# Editing a nanobody against a hemerythrin-like protein

The target was a hemerythrin-like domain-containing protein from Rhodospirillales, possibly just one domain of it: MNILWLPSFETGIADIDDDHRELVESVQEIEKNLAAGDIKKCSDLFHQFIEQAAHHFEKEEAFLDSIDFPRLQFHSAVHMRLLEMGKEALKIIETNLDQEAAKKCLEEMIYFLLEDVIKADAEFKSYAQKKGIF

The starting binder was this nanobody (VHH): EVQLQASGGGFVQPGGSLRLSCAASGAISNIDYQGWFRQAPGKEREFVSAIRDGRRIMHYYADSVKGRFTISRDNSKNTVYLQMNSLRAEDTATYYCAWVVKTSGGDFYDYWGQGTQVTVSS

Backbone model:
Amino acid sequence: MNILWLPSFETGIADIDDDHRELVESVQEIEKNLAAGDIKKCSDLFHQFIEQAAHHFEKEEAFLDSIDFPRLQFHSAVHMRLLEMGKEALKIIETNLDQEAAKKCLEEMIYFLLEDVIKADAEFKSYAQKKGIF
Amino acid sequence: EVQLQASGGGFVQPGGSLRLSCAASGAISNIDYQGWFRQAPGKEREFVSAIRDGRRIMHYYADSVKGRFTISRDNSKNTVYLQMNSLRAEDTATYYCAWVVKTSGGDFYDYWGQGTQVTVSS
């Protein structure tokens, strides 16, 4: 699966959009190394990706709190689910199981990031626009 | 206009169970997620649970209810359920269901049901 940055991922908040681009770029590098069969490099990169995502979620939640977004708790639950899925995927990679199973697991995780996390930010963008924040 | 009807609340002892229902009077298109929120007297409304469709159907829970509450859905009846087990006094609240849709213009709109009271007391 080739992950591409899409205009629909943009929130209009530069700091958040920069973090999202960095997350997508990190995923692209992981895909490249997985295709090359460099499982050790994939493991290192995925560990860094999880830390990067966790840091981004802290920044995003702080922003949502600062604008009194009424469904912050729901967004936090989604973020926590992604981090849990990421830790499970990392265990599969680190145990050096079947390379195809690891690839499938990573692709499902990455799809969740793009479909449920990045695209779901549209709700708080809509809220912020209605409140006149930007 | 489509309306949501929440029901199933009541009075129950600690450790008991209740099942809430949230039924829509008609079909609603472009649902982003369907969820339950609650509000105890003197407190702000808080998130309880949600179902979200994407590549997969995902279920989400607030930490305070994980392992005790289960959200489910029957699309043939336009109904979302919340099974509440091992109820505690702190679960006492008015429970509201909300269905959140994404409009064709990219905006979000909320349908809210009237609340149903859950009281957990010995």

The site was a mostly helical face of the target, with hydrophobic F74, A77, V78, Y111 and F112 among charged residues such as R71, E108, E115, E123 and K130. Binder Y33, F47, A50, R52 and Y60 gathered around target F74. The binder's CDR2 loop also reached Y111, F112 and E108, while CDR3 met R71, A122, E123 and K130.

Numbering is sequential along each chain and follows no antibody scheme. All structures and outcomes here were model predictions, so experiments might show something different. Each candidate was built on the baseline, the best design up to that point, and compared with it.

## CDR2 and the CDR3 edge

The first candidate, R52->L/G106->S/D107->F, came out far behind in the prediction. Originally, binder R52 had rested on target F74, G106 had brushed S126 and D107 had lain against K130. The candidate could not be placed reliably on the target, so there were no new contacts to read. Two charged side chains had become hydrophobic and a flexible glycine was gone, but no one edit could be blamed.

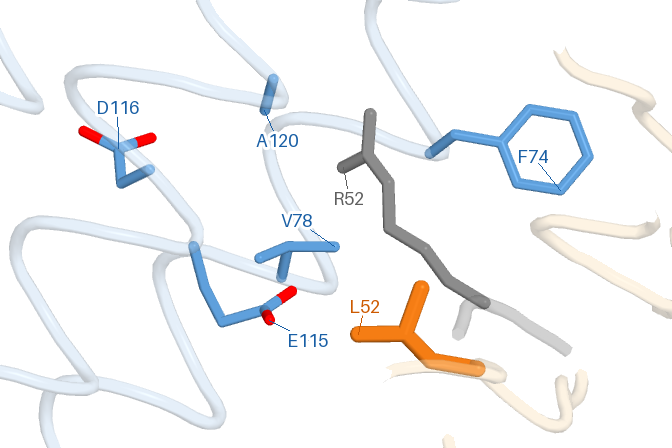
R52->L near target F74, V78 and E115, with the old side chain in gray, the new one in orange and target residues in blue. In every panel, a dashed line is a polar contact in that particular model; a bond that most other predictions lack is treated as absent in the text.

With D32->E/K102->E/Y109->E, the prediction stayed about level. Binder D32 had sat close to the like charge of target E123, whereas E32 had no lasting contact. Position 102 stayed off the target, and the binder's new E109 formed a salt bridge with target K130. Both electrostatic changes looked sensible, yet the set brought no net gain and was not kept.

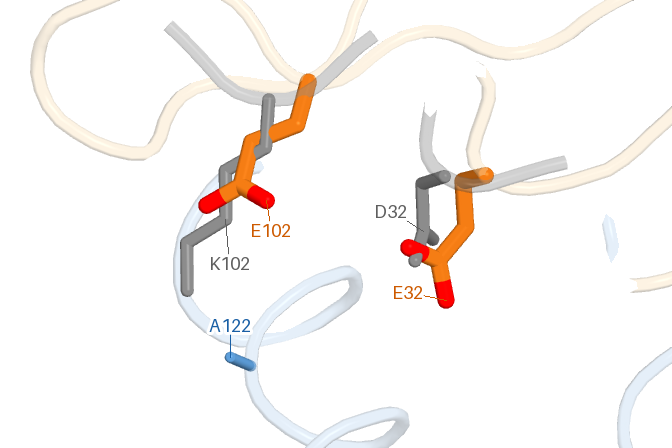
D32->E and K102->E, shown with target A122.

R52->Q/G105->E/F108->K came out ahead in the prediction. Binder F108 had lain against target A122 and E123. Lysine kept the contact with E123, added a salt bridge to it and made a backbone hydrogen bond with target R71. On the binder, Q52 still rested on target F74, R56 gained contact with F112, and position 105 remained unengaged. Giving an acidic residue a positive partner was a plausible reason for the gain, though the lysine was not tested alone. All three edits entered the baseline.

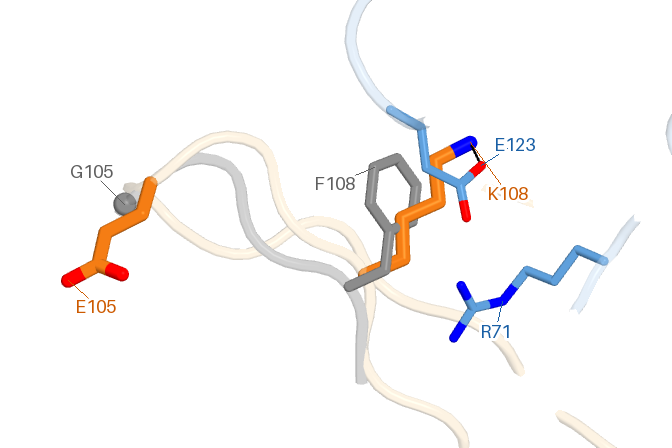
F108->K and G105->E with target R71 and E123, the old binder laid onto the new pose.

## The CDR2 tip and CDR3

G54->R, on its own, put the candidate ahead in the prediction. The glycine had made no lasting contact. Arginine lay against target F112, hydrogen-bonded to its backbone and formed a salt bridge with target E115, while binder Q52 eased away from F74. Arginine probably suited this spot because its long stem can cover an aromatic ring while its charged tip reaches a neighbouring acid. R54 was carried forward.

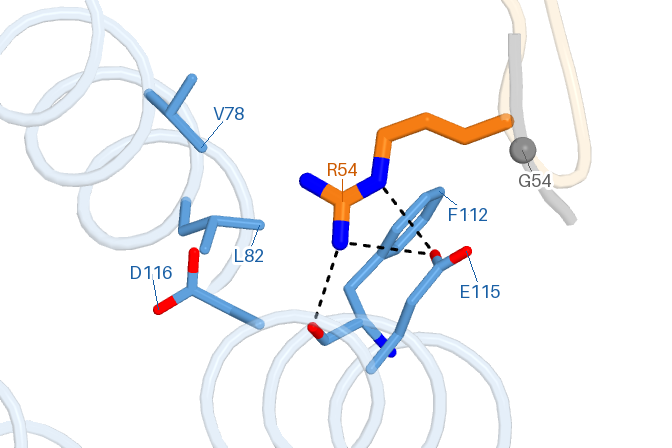
G54->R beside target F112, E115 and D116.

Next came R54->G/E105->S/K108->F, which fell behind in the prediction. Binder G54 only grazed target E115 and K119, and position 105 still touched nothing steadily. Binder F108 lay on target A122 and E123 and made a backbone hydrogen bond with K130, but the salt bridge to E123 was gone. Elsewhere, binder D32 again sat near E123, R45 lost a backbone hydrogen bond with target Q73, and D107 lost a salt bridge with K130. Removing the positive partners of two target acids was the likely cost.

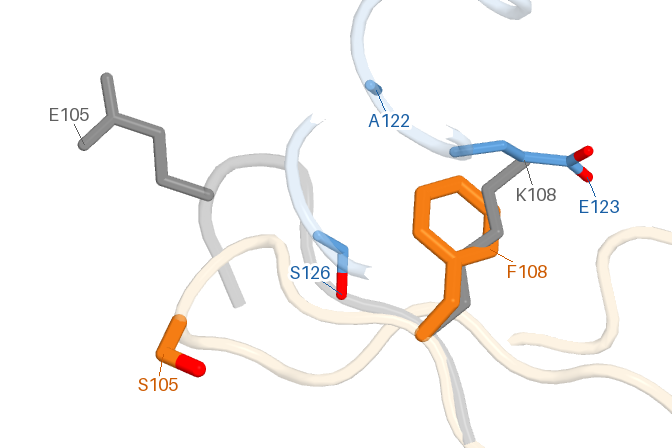
K108->F and E105->S with target A122, E123 and S126, the old binder laid onto the new pose.

K102->E alone left the prediction essentially unchanged. Neither side chain held a contact with the target, although binder K108 now also leaned on target R71. This CDR3 position apparently lay too far from the interface for a charge reversal to matter, and K102 stayed.

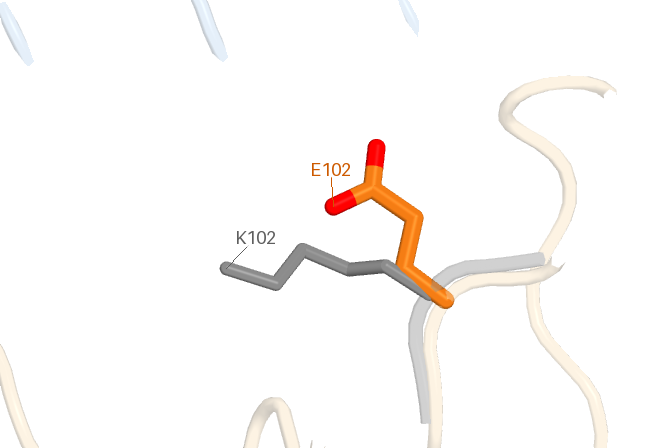
K102->E, with no target residue close enough to be drawn.

## Around target F74

The Y33->I candidate finished about even with the baseline. The CDR1 tyrosine had touched both R71 and F74 on the target, while the smaller isoleucine touched only F74. Its neighbours redistributed their contacts: binder F37 met target Q73 and F74, and V100 met R71, but F47 lost its packing and backbone hydrogen bond with Q73, and Y60 left F74. Gains and losses seemed to cancel, and the baseline kept Y33.

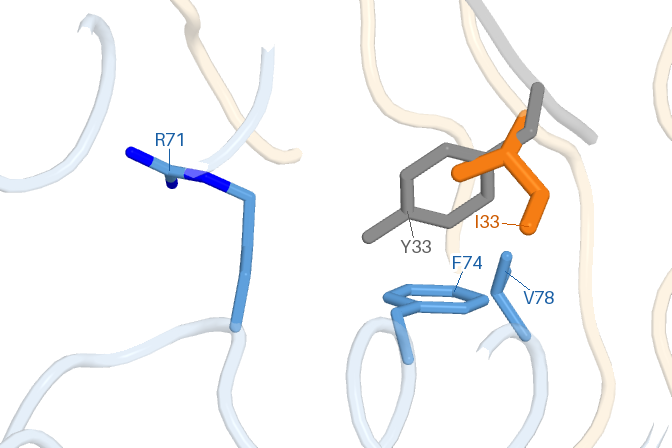
Y33->I beside target R71, F74 and V78.

After Q52->V, the prediction dropped far behind. Binder Q52 had only skimmed target F74, yet with valine there was no dependable model of the complex, so the contacts did not explain the result. Arginine and glutamine, both accepted here, are long, flexible and polar at the tip. A short, branched hydrophobic residue may have disturbed the shape of CDR2.

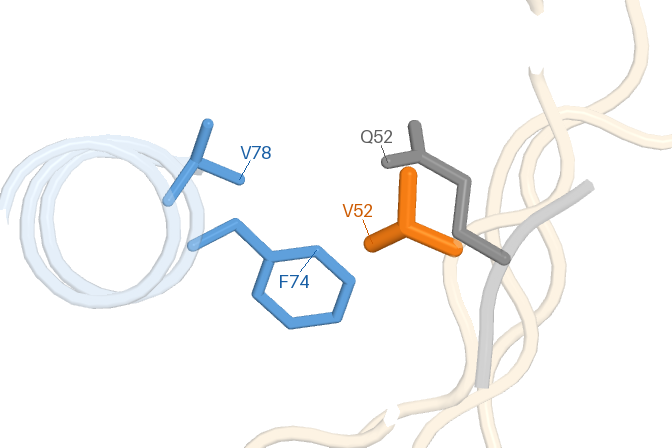
Q52->V near target F74 and V78.

## CDR2 against target E108, Y111 and F112

R55->I/R56->K/G106->R made no real difference to the prediction. Binder R55 had rested on target Y111, and isoleucine covered both Y111 and F112. Binder K56 lay on F112 without the arginine's salt bridge to target E108. In CDR3, R106 settled against target A122, which glycine had only brushed. The added packing produced no overall advantage, and none of these edits was kept.

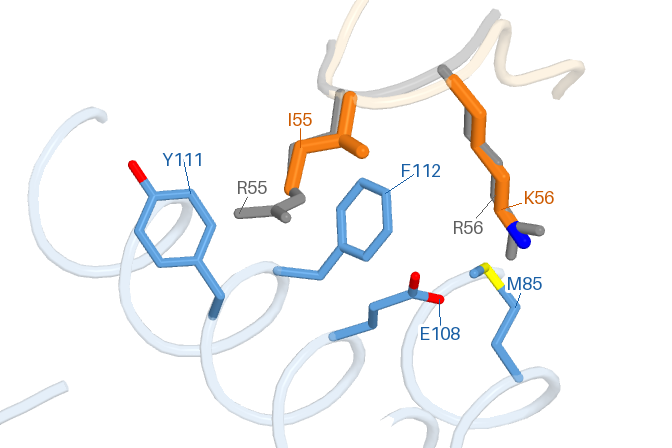
R55->I and R56->K with target E108, Y111 and F112.

For R56->Y, the predicted result was a tie. Tyrosine replaced the salt bridge to target E108 with a hydrogen bond and laid its ring against target F112. A neutral residue with both a polar tip and a packing surface could apparently stand in for arginine, which remained in the baseline.

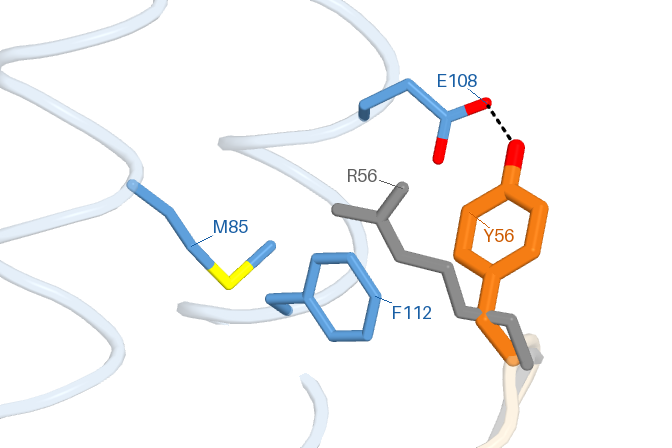
R56->Y beside target M85, E108 and F112.

R56->K by itself came out neither ahead nor behind. The lysine rested on target F112 and did not form the salt bridge with target E108, despite keeping the positive charge. Together with the tyrosine result, this suggested that the bridge was dispensable, at least when a large side chain still lay against F112. R56 stayed.

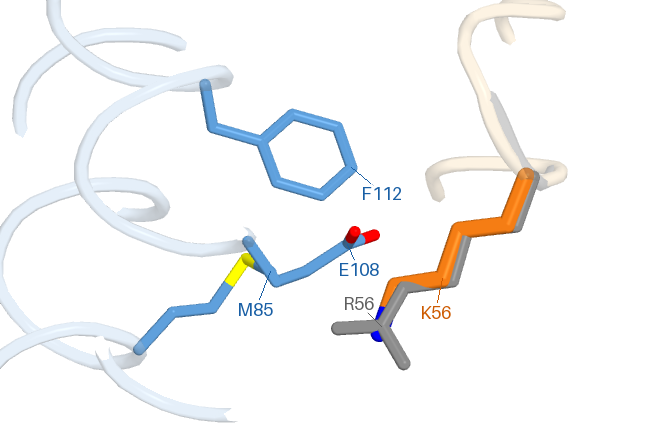
R56->K beside target M85, E108 and F112.

## CDR1 and the neighbouring loops

Y33->R/R54->E/R55->K landed far behind in the prediction. No trustworthy binding arrangement emerged, so only the baseline's contacts offered clues. Binder E54 would have put an acid where arginine had paired with target E115, and R33 would have put a positive charge where tyrosine had touched target R71 and F74. Either repulsion could have mattered. K55 was a milder change at target Y111, though the three effects could not be separated.

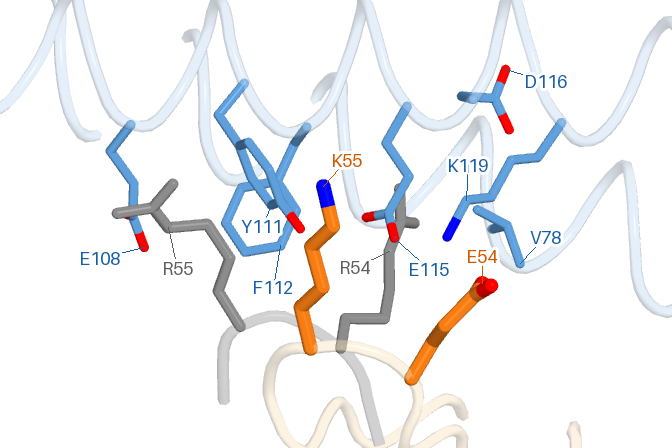
R54->E and R55->K with target Y111, F112 and E115, the variant laid onto the earlier design's pose.

The candidate carrying Y33->F/R55->K/R56->V came out behind. Binder F33 touched target F74 and V78 but no longer R71. As with isoleucine there, binder F37 picked up Q73 and F74, V100 picked up R71, and Y60 left F74. In CDR2, K55 rested on target F112 instead of Y111, and the short V56 hardly reached F112 and had no bridge to E108. Thinner coverage of this aromatic patch may have been the cost, though no edit was isolated.

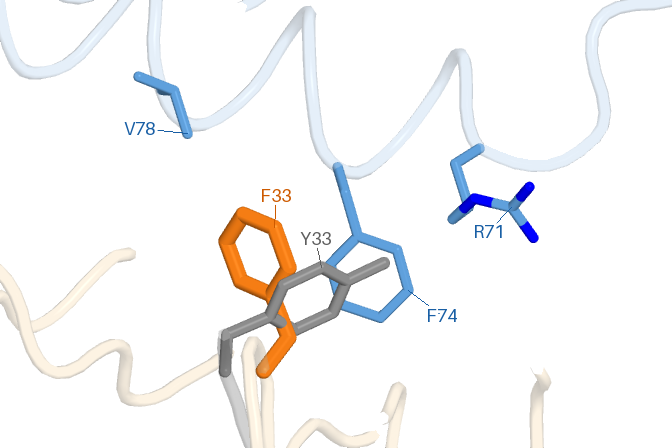
Y33->F beside target R71, F74 and V78.

The prediction for Y33->L/E105->F/D107->G trailed the baseline. Binder L33 kept only target F74, with F37 meeting Q73 and V100 meeting R71. Binder D107 had hydrogen-bonded to target S126 and formed a salt bridge with K130, whereas G107 merely grazed S126, as did F105. Binder R54 also came near the like charge of target K119. Losing the aspartate's polar contacts was a reasonable suspect, but the other edits could have contributed.

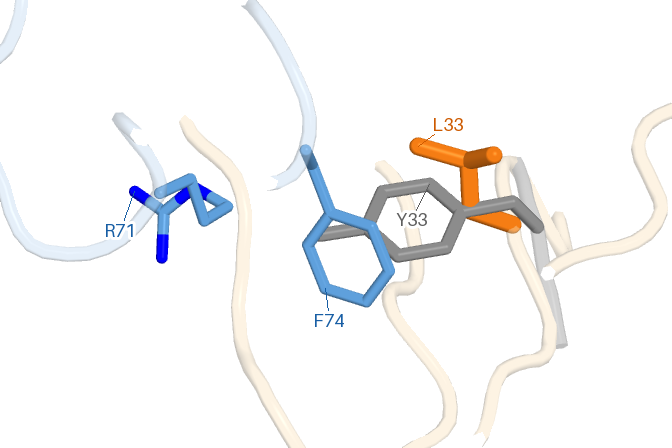
Y33->L beside target R71 and F74.

With Q52->Y/G106->L/K108->H, the candidate came out far behind, and its position on the target was too uncertain to interpret. Binder Q52 had skimmed target F74, and G106 had brushed A122, E123 and S126. Histidine, shorter and mostly neutral, was unlikely to replace the salt bridge from binder K108 to E123. This was also the third severe drop to include a hydrophobic or aromatic residue at 52, although only valine had been tested alone.

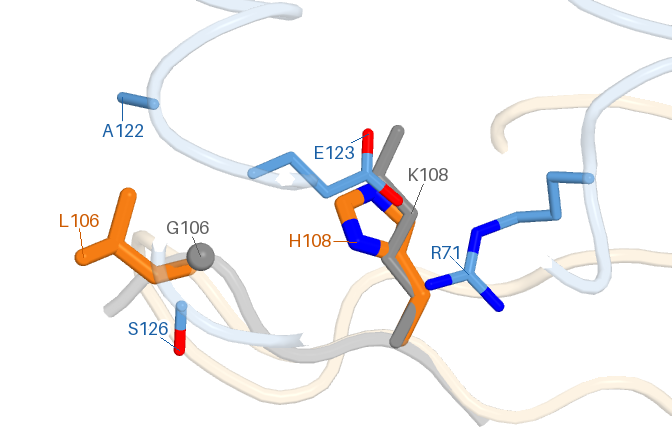
K108->H and G106->L with target R71, A122, E123 and S126.

S29->F/R54->G/E105->S ended up behind in the prediction. Binder positions 29 and 105 had no lasting target contact before or after. Glycine at 54 gave up the packing, backbone hydrogen bond and salt bridge at target F112 and E115, while binder Q52 returned to F74. Since G54->R alone had helped, its reversal was the likeliest cause, even with K108 still in place.

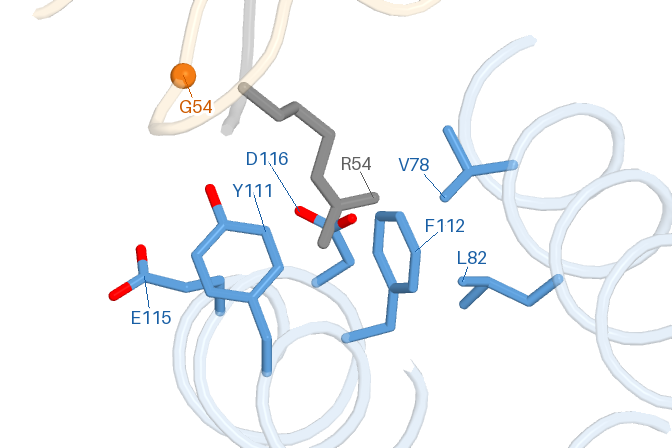
R54->G beside target F112, E115 and D116.

Y33->I/T103->V/Y109->E moved ahead in the prediction. Binder I33 kept target F74 and let go of R71, with the same rearrangement as before: F37 and V100 gained contacts, while F47 left target Q73 and Y60 left F74. Neither V103 nor E109 held a target contact, and the earlier bridge from E109 to K130 did not appear. Because Y33->I alone had been neutral, the contacts did not account for the gain, which may have involved the conformation or charge of CDR3. All three edits were kept.

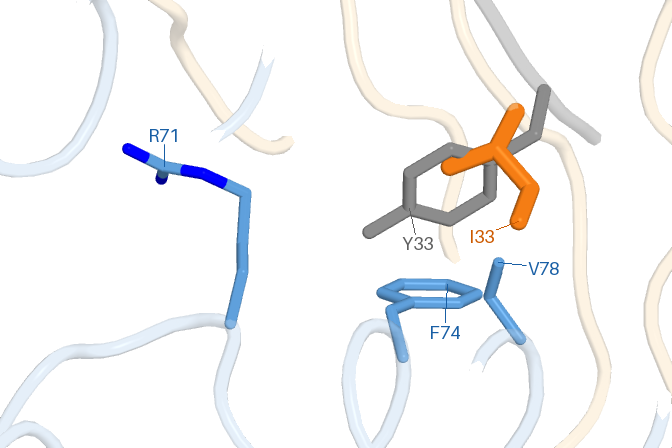
Y33->I beside target R71, F74 and V78.

## The assembled interface

That last candidate was the best overall, far ahead of the starting design in the prediction and with a confidently modelled interface. It carried Y33->I/R52->Q/G54->R/T103->V/G105->E/F108->K/Y109->E.

Its sequence was: EVQLQASGGGFVQPGGSLRLSCAASGAISNIDIQGWFRQAPGKEREFVSAIQDRRRIMHYYADSVKGRFTISRDNSKNTVYLQMNSLRAEDTATYYCAWVVKVSEGDKEDYWGQGTQVTVSS

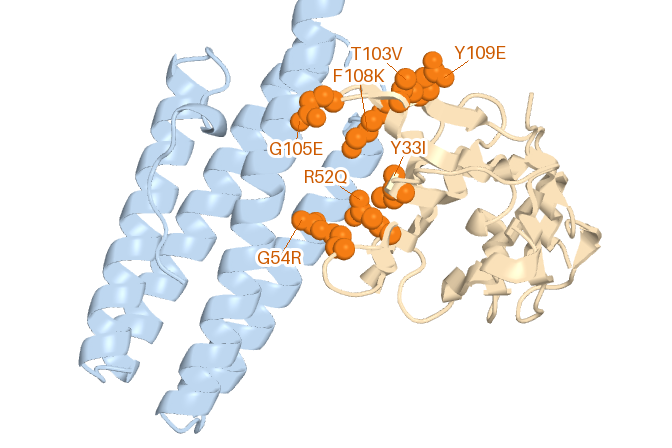
The whole final complex, with the target in pale blue, the binder in pale orange and side chains that differ from the start as orange spheres.

The predictions favored a hydrophobic centre with matched charges around it. Binder I33, F37, F47, A50, A98 and V100 surrounded target F74, with Y60 on A77, V78 and R81, and M58 on M85 and F112. Of these, only position 33 was varied, and it accepted tyrosine or isoleucine.

Around that centre, the clearest preference was for arginine at binder 54, facing target F112 and E115. Lysine at binder 108 opposite target E123, and aspartate at 107 opposite K130, were supported only by combined edits. Binder 56 accepted arginine, lysine or tyrosine, all large enough to lie on F112, and R55 covered Y111 and F112. Salt bridges from binder D110 to target R71 and from K66 to E84 were present but untested.

The predictions favored keeping binder 52 long and polar, as glutamine or arginine, despite its slight contact. They argued against valine there and against glycine at 54, and less directly against other hydrophobic residues at 52, an acid at 54, arginine at 33, or removing the charges at 107 and 108.